Scientist: The target is 5-hydroxyisourate hydrolase, an enzyme of uric acid breakdown. Our nanobody is modelled against a site made of strands and their adjoining loops.

The target sequence is: MSQITSHVLDLSVGRPAAGVPLSLFKLDEIDQSKVTETIGRGVTNEDGRATDLVETNIVLKKGSYKLHFNLSSYFKGRGIKIFFPSADIIFVIEGTGEHYHIPLLLSPFGYSTYRGS

The starting nanobody is: QVQLQESGGGLVQAGSSLRLACAATGSTFSIIYAGWYRQAPGKQRGMVAIINIDGGTDYADSVKGRFTISRDNAKNTVYLQMNSLKPEDTATYYCHALIEYRENRRMKESLYWGQGTQVTVSS

The two are predicted to dock like this:
Amino acid sequence: MSQITSHVLDLSVGRPAAGVPLSLFKLDEIDQSKVTETIGRGVTNEDGRATDLVETNIVLKKGSYKLHFNLSSYFKGRGIKIFFPSADIIFVIEGTGEHYHIPLLLSPFGYSTYRGS
Amino acid sequence: QVQLQESGGGLVQAGSSLRLACAATGSTFSIIYAGWYRQAPGKQRGMVAIINIDGGTDYADSVKGRFTISRDNAKNTVYLQMNSLKPEDTATYYCHALIEYRENRRMKESLYWGQGTQVTVSS
């Protein structure tokens, strides 16, 4: 299974958010505004889950990463006026091969995240 | 497994108050988020109020200032205090929650809906 997974939920309608594109990036440790590598890409499935962001035999090295969510096409396709066209979640990996679950709970005017299991 | 049970609905007159409760039972470890949604006959189900794990809340414009969502983590229960009820608040009210639970030494999360409780507000 992918070492990094996500789950996107659309709280405005109480449903999983399917078809949301995600990108996972490695960041520079000195200047975290800079992307040094594109690790992987995915799209949420019908259950709102992204389970294939990282190839199954890859263990990500210790460092800082960014998970980018493209929200604009999701909300625009539903006729919803959107304030946040994307969300960027920066998090740290310890490099021990453990799994990280980074969900996004969203509505038209806000979002939240937490470290899941 | 996990179940959501709503209670507290009923028939009341305009201007009255009601308090809805949604109890998460079974193998629930914690509630990540919870919300109240409502559906009137002939209308789509819509968000009324949500509460996140950190206690942050959000409300539909039509209920701001009148409704308050809260949670009691010790009881795995979410409440909706509904004040100054109007006939247009008449609907079936559903609890919706993202529940964290333990399965085979792993923590997992899933979405659950309650069965709904009827609120009817007469003029």

Colleague: Every structure and binding effect here is computed rather than measured. Numbering runs sequentially along each chain, without an antibody scheme. Each mutant is compared with the parent, the best design so far.

Scientist: Binder Ile32 in CDR1 rests on target Tyr114, and Leu111 in CDR3 on target Leu9 and Pro16. Explain what Ile32 to Val with Leu111 to Asn does to binding.

Colleague: It impairs predicted binding, so the parent stays. No reliable pose emerges to show why.

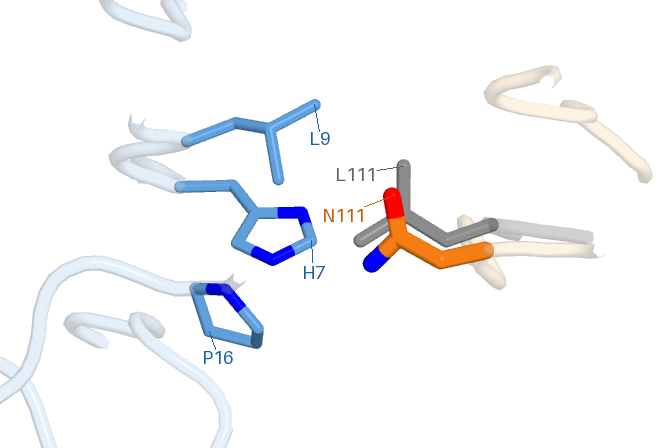
Leu111 to Asn near target His7, Leu9 and Pro16, with the old side chain gray, the new one orange and target residues blue. Here and below, any dashes link polar atoms that lie close in one sampled model; the discussion ignores those that don't recur across predictions.

Scientist: Binder Asn52 in CDR2 grazes target Leu11, Leu105 and Ser112, while Leu98 in CDR3 meets target Leu9 and Tyr114. Is Asn52 to Thr with Leu98 to Ile bad news?

Colleague: Yes, predicted binding suffers, and the pose is uncertain. Both new side chains branch close to the backbone, which might fit poorly.

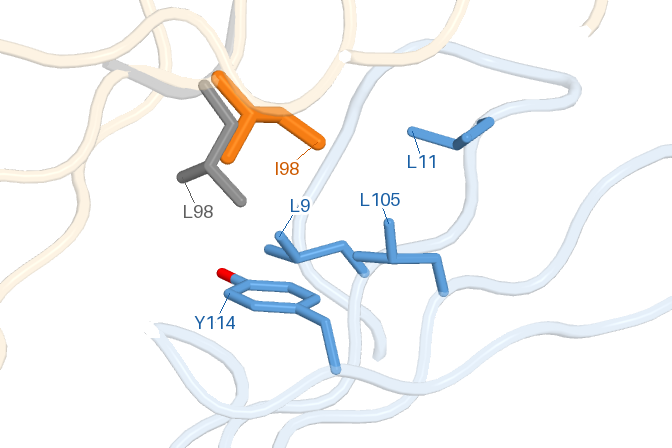
Leu98 to Ile near target Leu9, Leu11, Leu105 and Tyr114.

Scientist: Does Ile32 to Val, beside target Tyr114, hurt when paired with Asn52 to Gly, at that grazing position?

Colleague: No, computed binding is essentially unchanged, and the parent stays. Val32 still reaches target Tyr114, while Gly52 has no steady partner. Binder Glu109 gains a salt bridge to target Arg49, and binder Tyr37 loses packing against target Leu11 and Val13. Valine seems tolerable, which casts suspicion on Asn111 earlier.

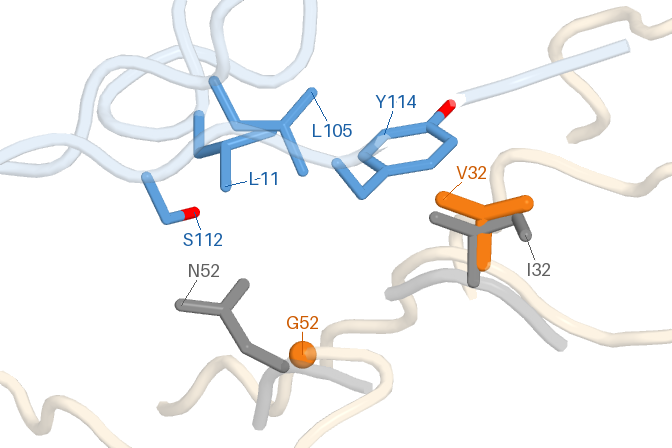
Ile32 to Val and Asn52 to Gly near target Leu11, Leu105, Ser112 and Tyr114.

Scientist: Explain what Phe29 to Leu with Leu111 to Asp does. Binder Phe29 in CDR1 has no lasting contact, and Leu111 covers target Leu9 and Pro16.

Colleague: The pair enhances predicted binding and becomes the parent. Leu29 makes no steady contact, and Asp111 keeps target Leu9. Binder Glu100 gains a hydrogen bond to the backbone of target Ser117. Binder Glu109 loses its bond to target Tyr114 but adds packing against target His7 and a salt bridge to Arg49. CDR3 may sit better, though either replacement could be responsible.

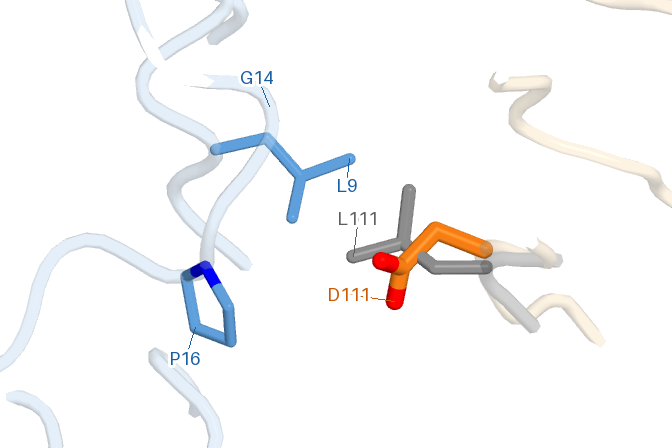
Leu111 to Asp near target Leu9, Gly14 and Pro16.

Scientist: Binder Tyr33 in CDR1 leans on target Leu11, and Leu98 on target Leu9 and Tyr114. Is Tyr33 to Phe with Leu98 to Ser bad news?

Colleague: Yes, predicted binding suffers badly, with no dependable pose. Small, polar serine probably cannot cover the hydrophobic patch as leucine does, although losing the tyrosine hydroxyl may also matter.

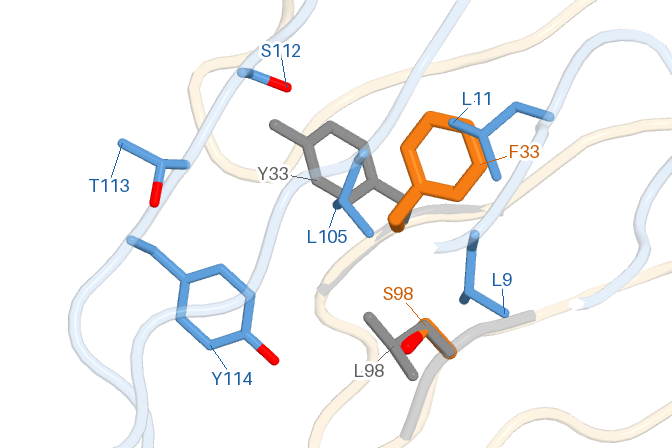
Tyr33 to Phe and Leu98 to Ser, laid onto the parent's pose, near target Leu9, Leu11, Leu105 and Tyr114.

Scientist: Binder Glu109 hydrogen-bonds to target His7 and His101 and pairs with target Arg49. Does Glu109 to Arg hurt, together with Tyr33 to Gln beside target Leu11?

Colleague: Yes, it greatly hurts computed binding, and no convincing complex forms. A positive charge facing target Arg49 would plausibly be repelled, but an aromatic ring disappears too.

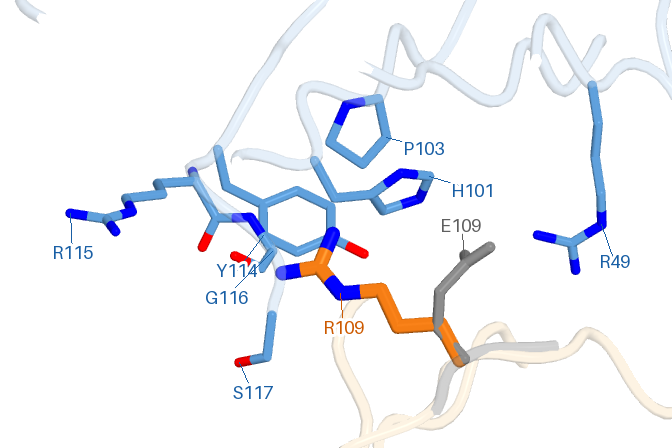
Glu109 to Arg, laid onto the parent's pose, near target Arg49, His101 and Tyr114.

Scientist: Explain what Glu109 to Asp does at that same polar cluster, alongside Asp111 to Leu, where the aspartate touches target Leu9.

Colleague: The pair impairs predicted binding. Leu111 regains target Pro16, and Asp109 holds target Arg49 but loses both histidines. Hydrogen bonds from binder Glu100 and Trp113 to the target backbone also vanish. The recovered packing apparently cannot offset these polar losses.

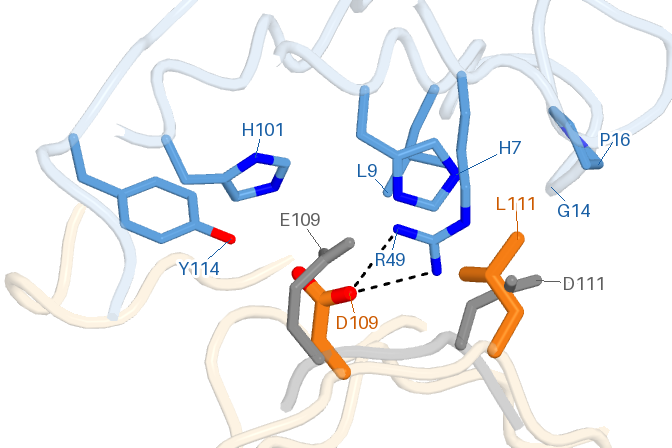
Glu109 to Asp and Asp111 to Leu near target His7, Leu9, Pro16, Arg49 and His101.

Scientist: Binder Ile32 and Leu98 both touch target Tyr114, and Leu98 also meets target Leu9. Is Ile32 to Ser with Leu98 to Val bad news?

Colleague: Yes, modelled binding falls sharply, leaving no trustworthy pose. Shrinking both side chains may strip hydrophobic cover from target Tyr114.

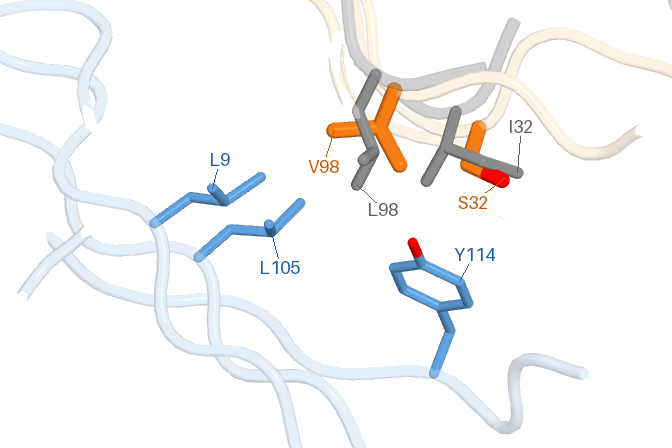
Leu98 to Val and Ile32 to Ser near target Leu9, Leu105 and Tyr114.

Scientist: Does Tyr33 to Asn with Glu109 to Asn hurt? Those binder positions meet target Leu11 and the cluster around target Arg49, respectively.

Colleague: Yes, it severely hurts predicted binding, and the pose is unresolved. Neutral asparagine can replace neither a salt bridge nor a ring's broad surface, so either loss could contribute.

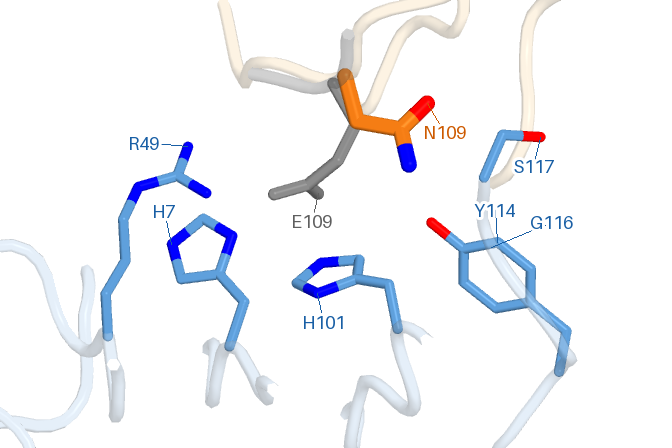
Glu109 to Asn, laid onto the parent's pose, near target His7, Arg49 and His101.

Scientist: Binder Asp58 in CDR2 only brushes target Ser107, Pro108 and Phe109. Explain what Asp58 to Glu does.

Colleague: It enhances computed binding and is carried forward. Glu58 hydrogen-bonds to target Ser107 and the backbone of target Phe109, and lies against that phenylalanine. The charge is the same, so the extra methylene probably supplies the missing reach.

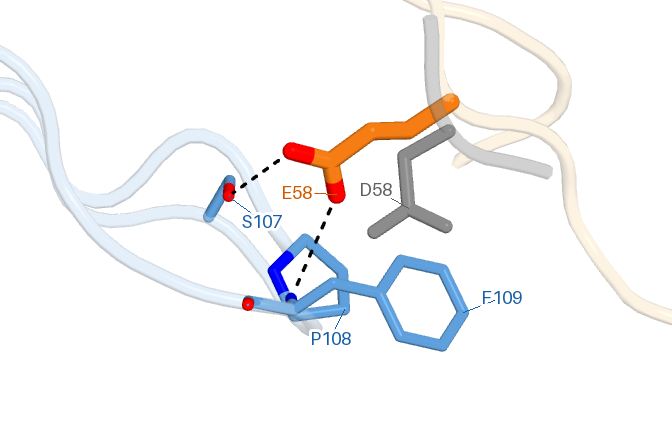
Asp58 to Glu near target Ser107, Pro108 and Phe109.

Scientist: Is Ile32 to Met with Glu109 to Ile bad news? The isoleucine sits on target Tyr114, and the glutamate engages target His7, Arg49 and His101.

Colleague: Yes, predicted binding suffers heavily, without a credible pose. A hydrocarbon side chain cannot satisfy those polar partners, which is a likely cause, though Met32 may share the blame.

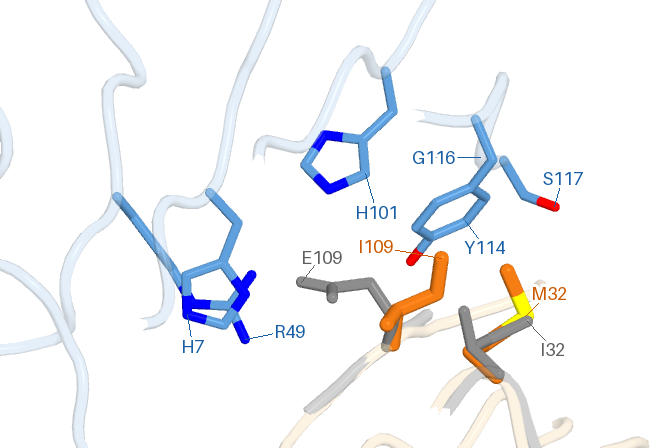
Glu109 to Ile and Ile32 to Met, laid onto the parent's pose, near target His7, Arg49, His101 and Tyr114.

Scientist: Binder His96 in CDR3 touches target Gly14 and bonds to its backbone, while Tyr33 contacts target Leu11. Does Tyr33 to Ala with His96 to Tyr hurt?

Colleague: No, it helps predicted binding, and this mutant becomes the parent. Tyr96 spreads over target Leu11, Gly14 and Arg15, while Ala33 just skims target Leu11 and Leu105. Binder Asn52 gains a hydrogen bond to target Ser112, and binder Ile53 and Leu98 reach target Tyr114 and Leu105, respectively. Removing one ring and enlarging another may let the loops settle closer.

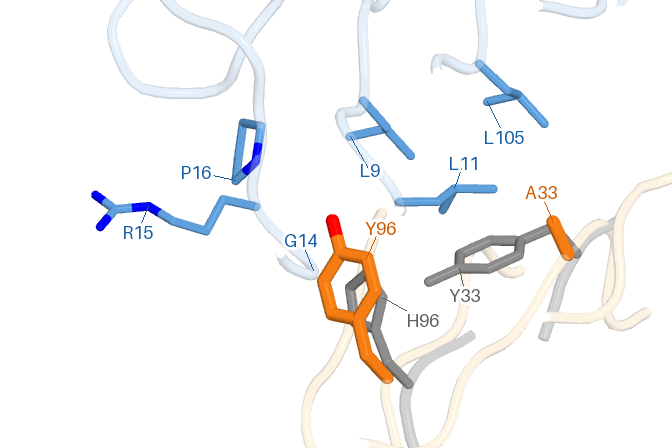
His96 to Tyr and Tyr33 to Ala near target Leu11, Gly14, Arg15 and Leu105.

Scientist: Binder Leu98 now contacts target Leu9, Leu105 and Tyr114, and Glu109 still holds target His7, Arg49 and His101. Explain what Leu98 to Phe with Glu109 to Asp does.

Colleague: It enhances modelled binding, and both replacements are kept. Phe98 retains leucine's partners and adds target His7 and Pro103. Asp109 keeps the salt bridge and, this time, the hydrogen bonds to both histidines. Binder Ala33 settles against target Leu11, and binder Asp111 against target Pro16. The ring probably fills the patch better, while the shorter acid's fit seems to depend on its neighbors.

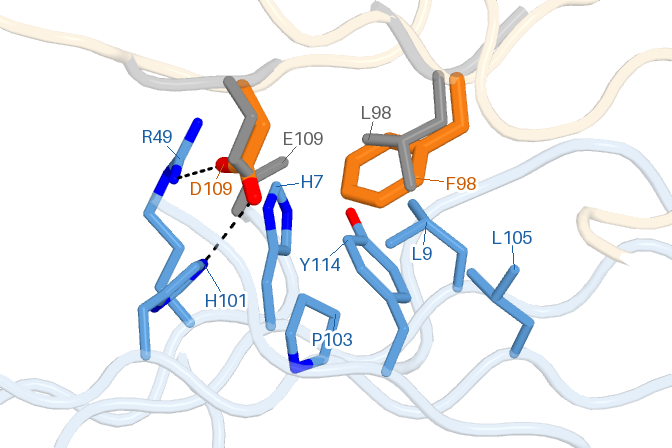
Glu109 to Asp and Leu98 to Phe near target His7, Leu9, Arg49, His101, Pro103 and Tyr114.

Scientist: In CDR2, binder Ile50 touches target Leu11 and Ser107, while Tyr59 has no stable partner. Is Ile50 to Leu with Tyr59 to Glu bad news?

Colleague: No, the prediction is neutral, so the parent stays. Leu50 keeps only target Leu11, Glu59 remains unengaged, and binder Ala33 loses its packing against target Leu11. Those lost contacts appear to matter little.

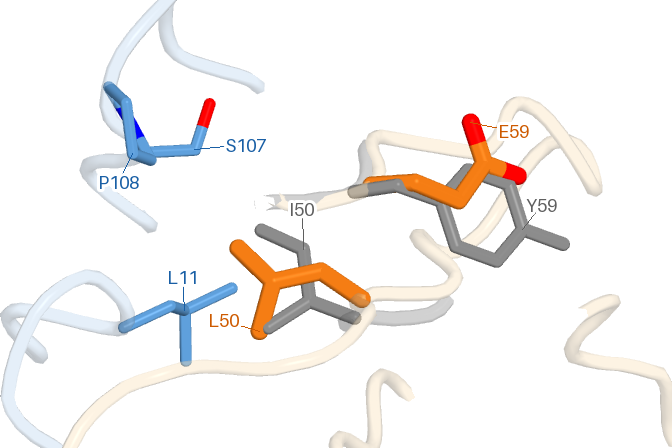
Ile50 to Leu and Tyr59 to Glu near target Leu11, Ser107 and Pro108.

Scientist: Binder Ile53 in CDR2 rests on target Tyr114. Binder Tyr96 covers target Leu11, Gly14 and Arg15, bonding to the arginine's backbone. Does Ile53 to Asn with Tyr96 to Asp hurt?

Colleague: Yes, it hurts predicted binding greatly. Asp96 keeps only target Gly14, and Asn53 trades target Tyr114 for Leu105 and a hydrogen bond to Ser112. Binder Met47 picks up target Ser12, but the lost hydrophobic surface probably outweighs these gains.

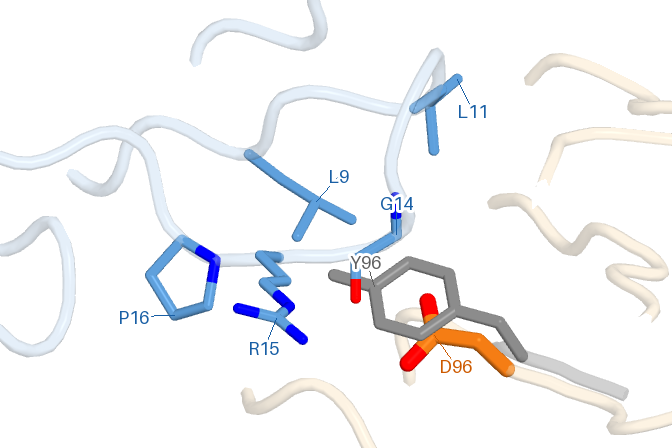
Tyr96 to Asp near target Leu11, Gly14 and Arg15.

Scientist: Binder Asn52 hydrogen-bonds to target Ser112. Explain what Asn52 to Asp does.

Colleague: It leaves computed binding about the same and is not kept. Asp52 only grazes target Ser112, suggesting that the bond contributes little.

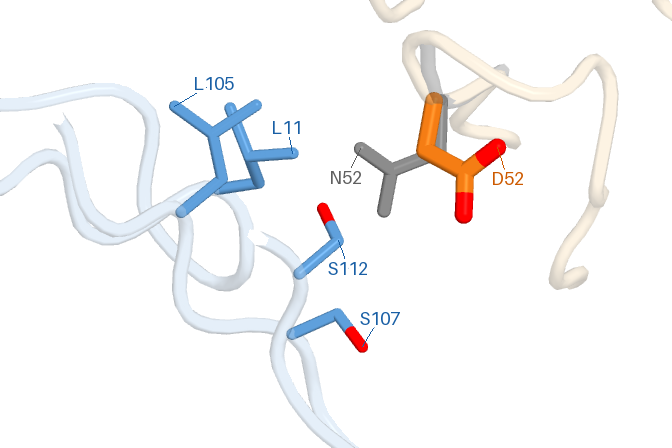
Asn52 to Asp near target Leu11, Leu105, Ser107 and Ser112.

Scientist: Which design is best overall?

Colleague: The one carrying Phe29 to Leu, Tyr33 to Ala, Asp58 to Glu, His96 to Tyr, Leu98 to Phe, Glu109 to Asp and Leu111 to Asp. It is predicted to bind far better than the start, with a confidently modelled interface.

Its sequence is: QVQLQESGGGLVQAGSSLRLACAATGSTLSIIAAGWYRQAPGKQRGMVAIINIDGGTEYADSVKGRFTISRDNAKNTVYLQMNSLKPEDTATYYCYAFIEYRENRRMKDSDYWGQGTQVTVSS

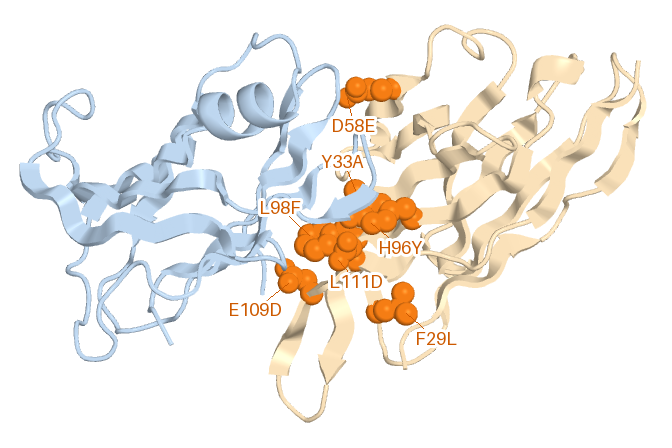
The final complex, with the target pale blue, the binder pale orange and side chains that differ from the start as orange spheres.

Scientist: So what does this target want from a binder?

Colleague: The predictions favor aromatic CDR3 residues over its hydrophobic surface: Phe98 against target Leu9, Pro103, Leu105 and Tyr114, and Tyr96, paired with a small Ala33, across target Leu11, Gly14 and Arg15. Binder Ile32 and Ile53 add cover for target Tyr114, while framework Tyr37 and Trp113 bond to the target backbone at Leu11 and Gly14.

They also favor well-placed acids: one at binder position 109 facing target His7, Arg49 and His101, and a glutamate at 58, long enough to reach target Ser107 and Phe109. Binder positions 50, 52 and 59 tolerate some change.

They argue against removing the acid at 109, shrinking 98, or putting small polar residues at 53 and 96. Those warnings all come from paired replacements, so each position's share remains an inference.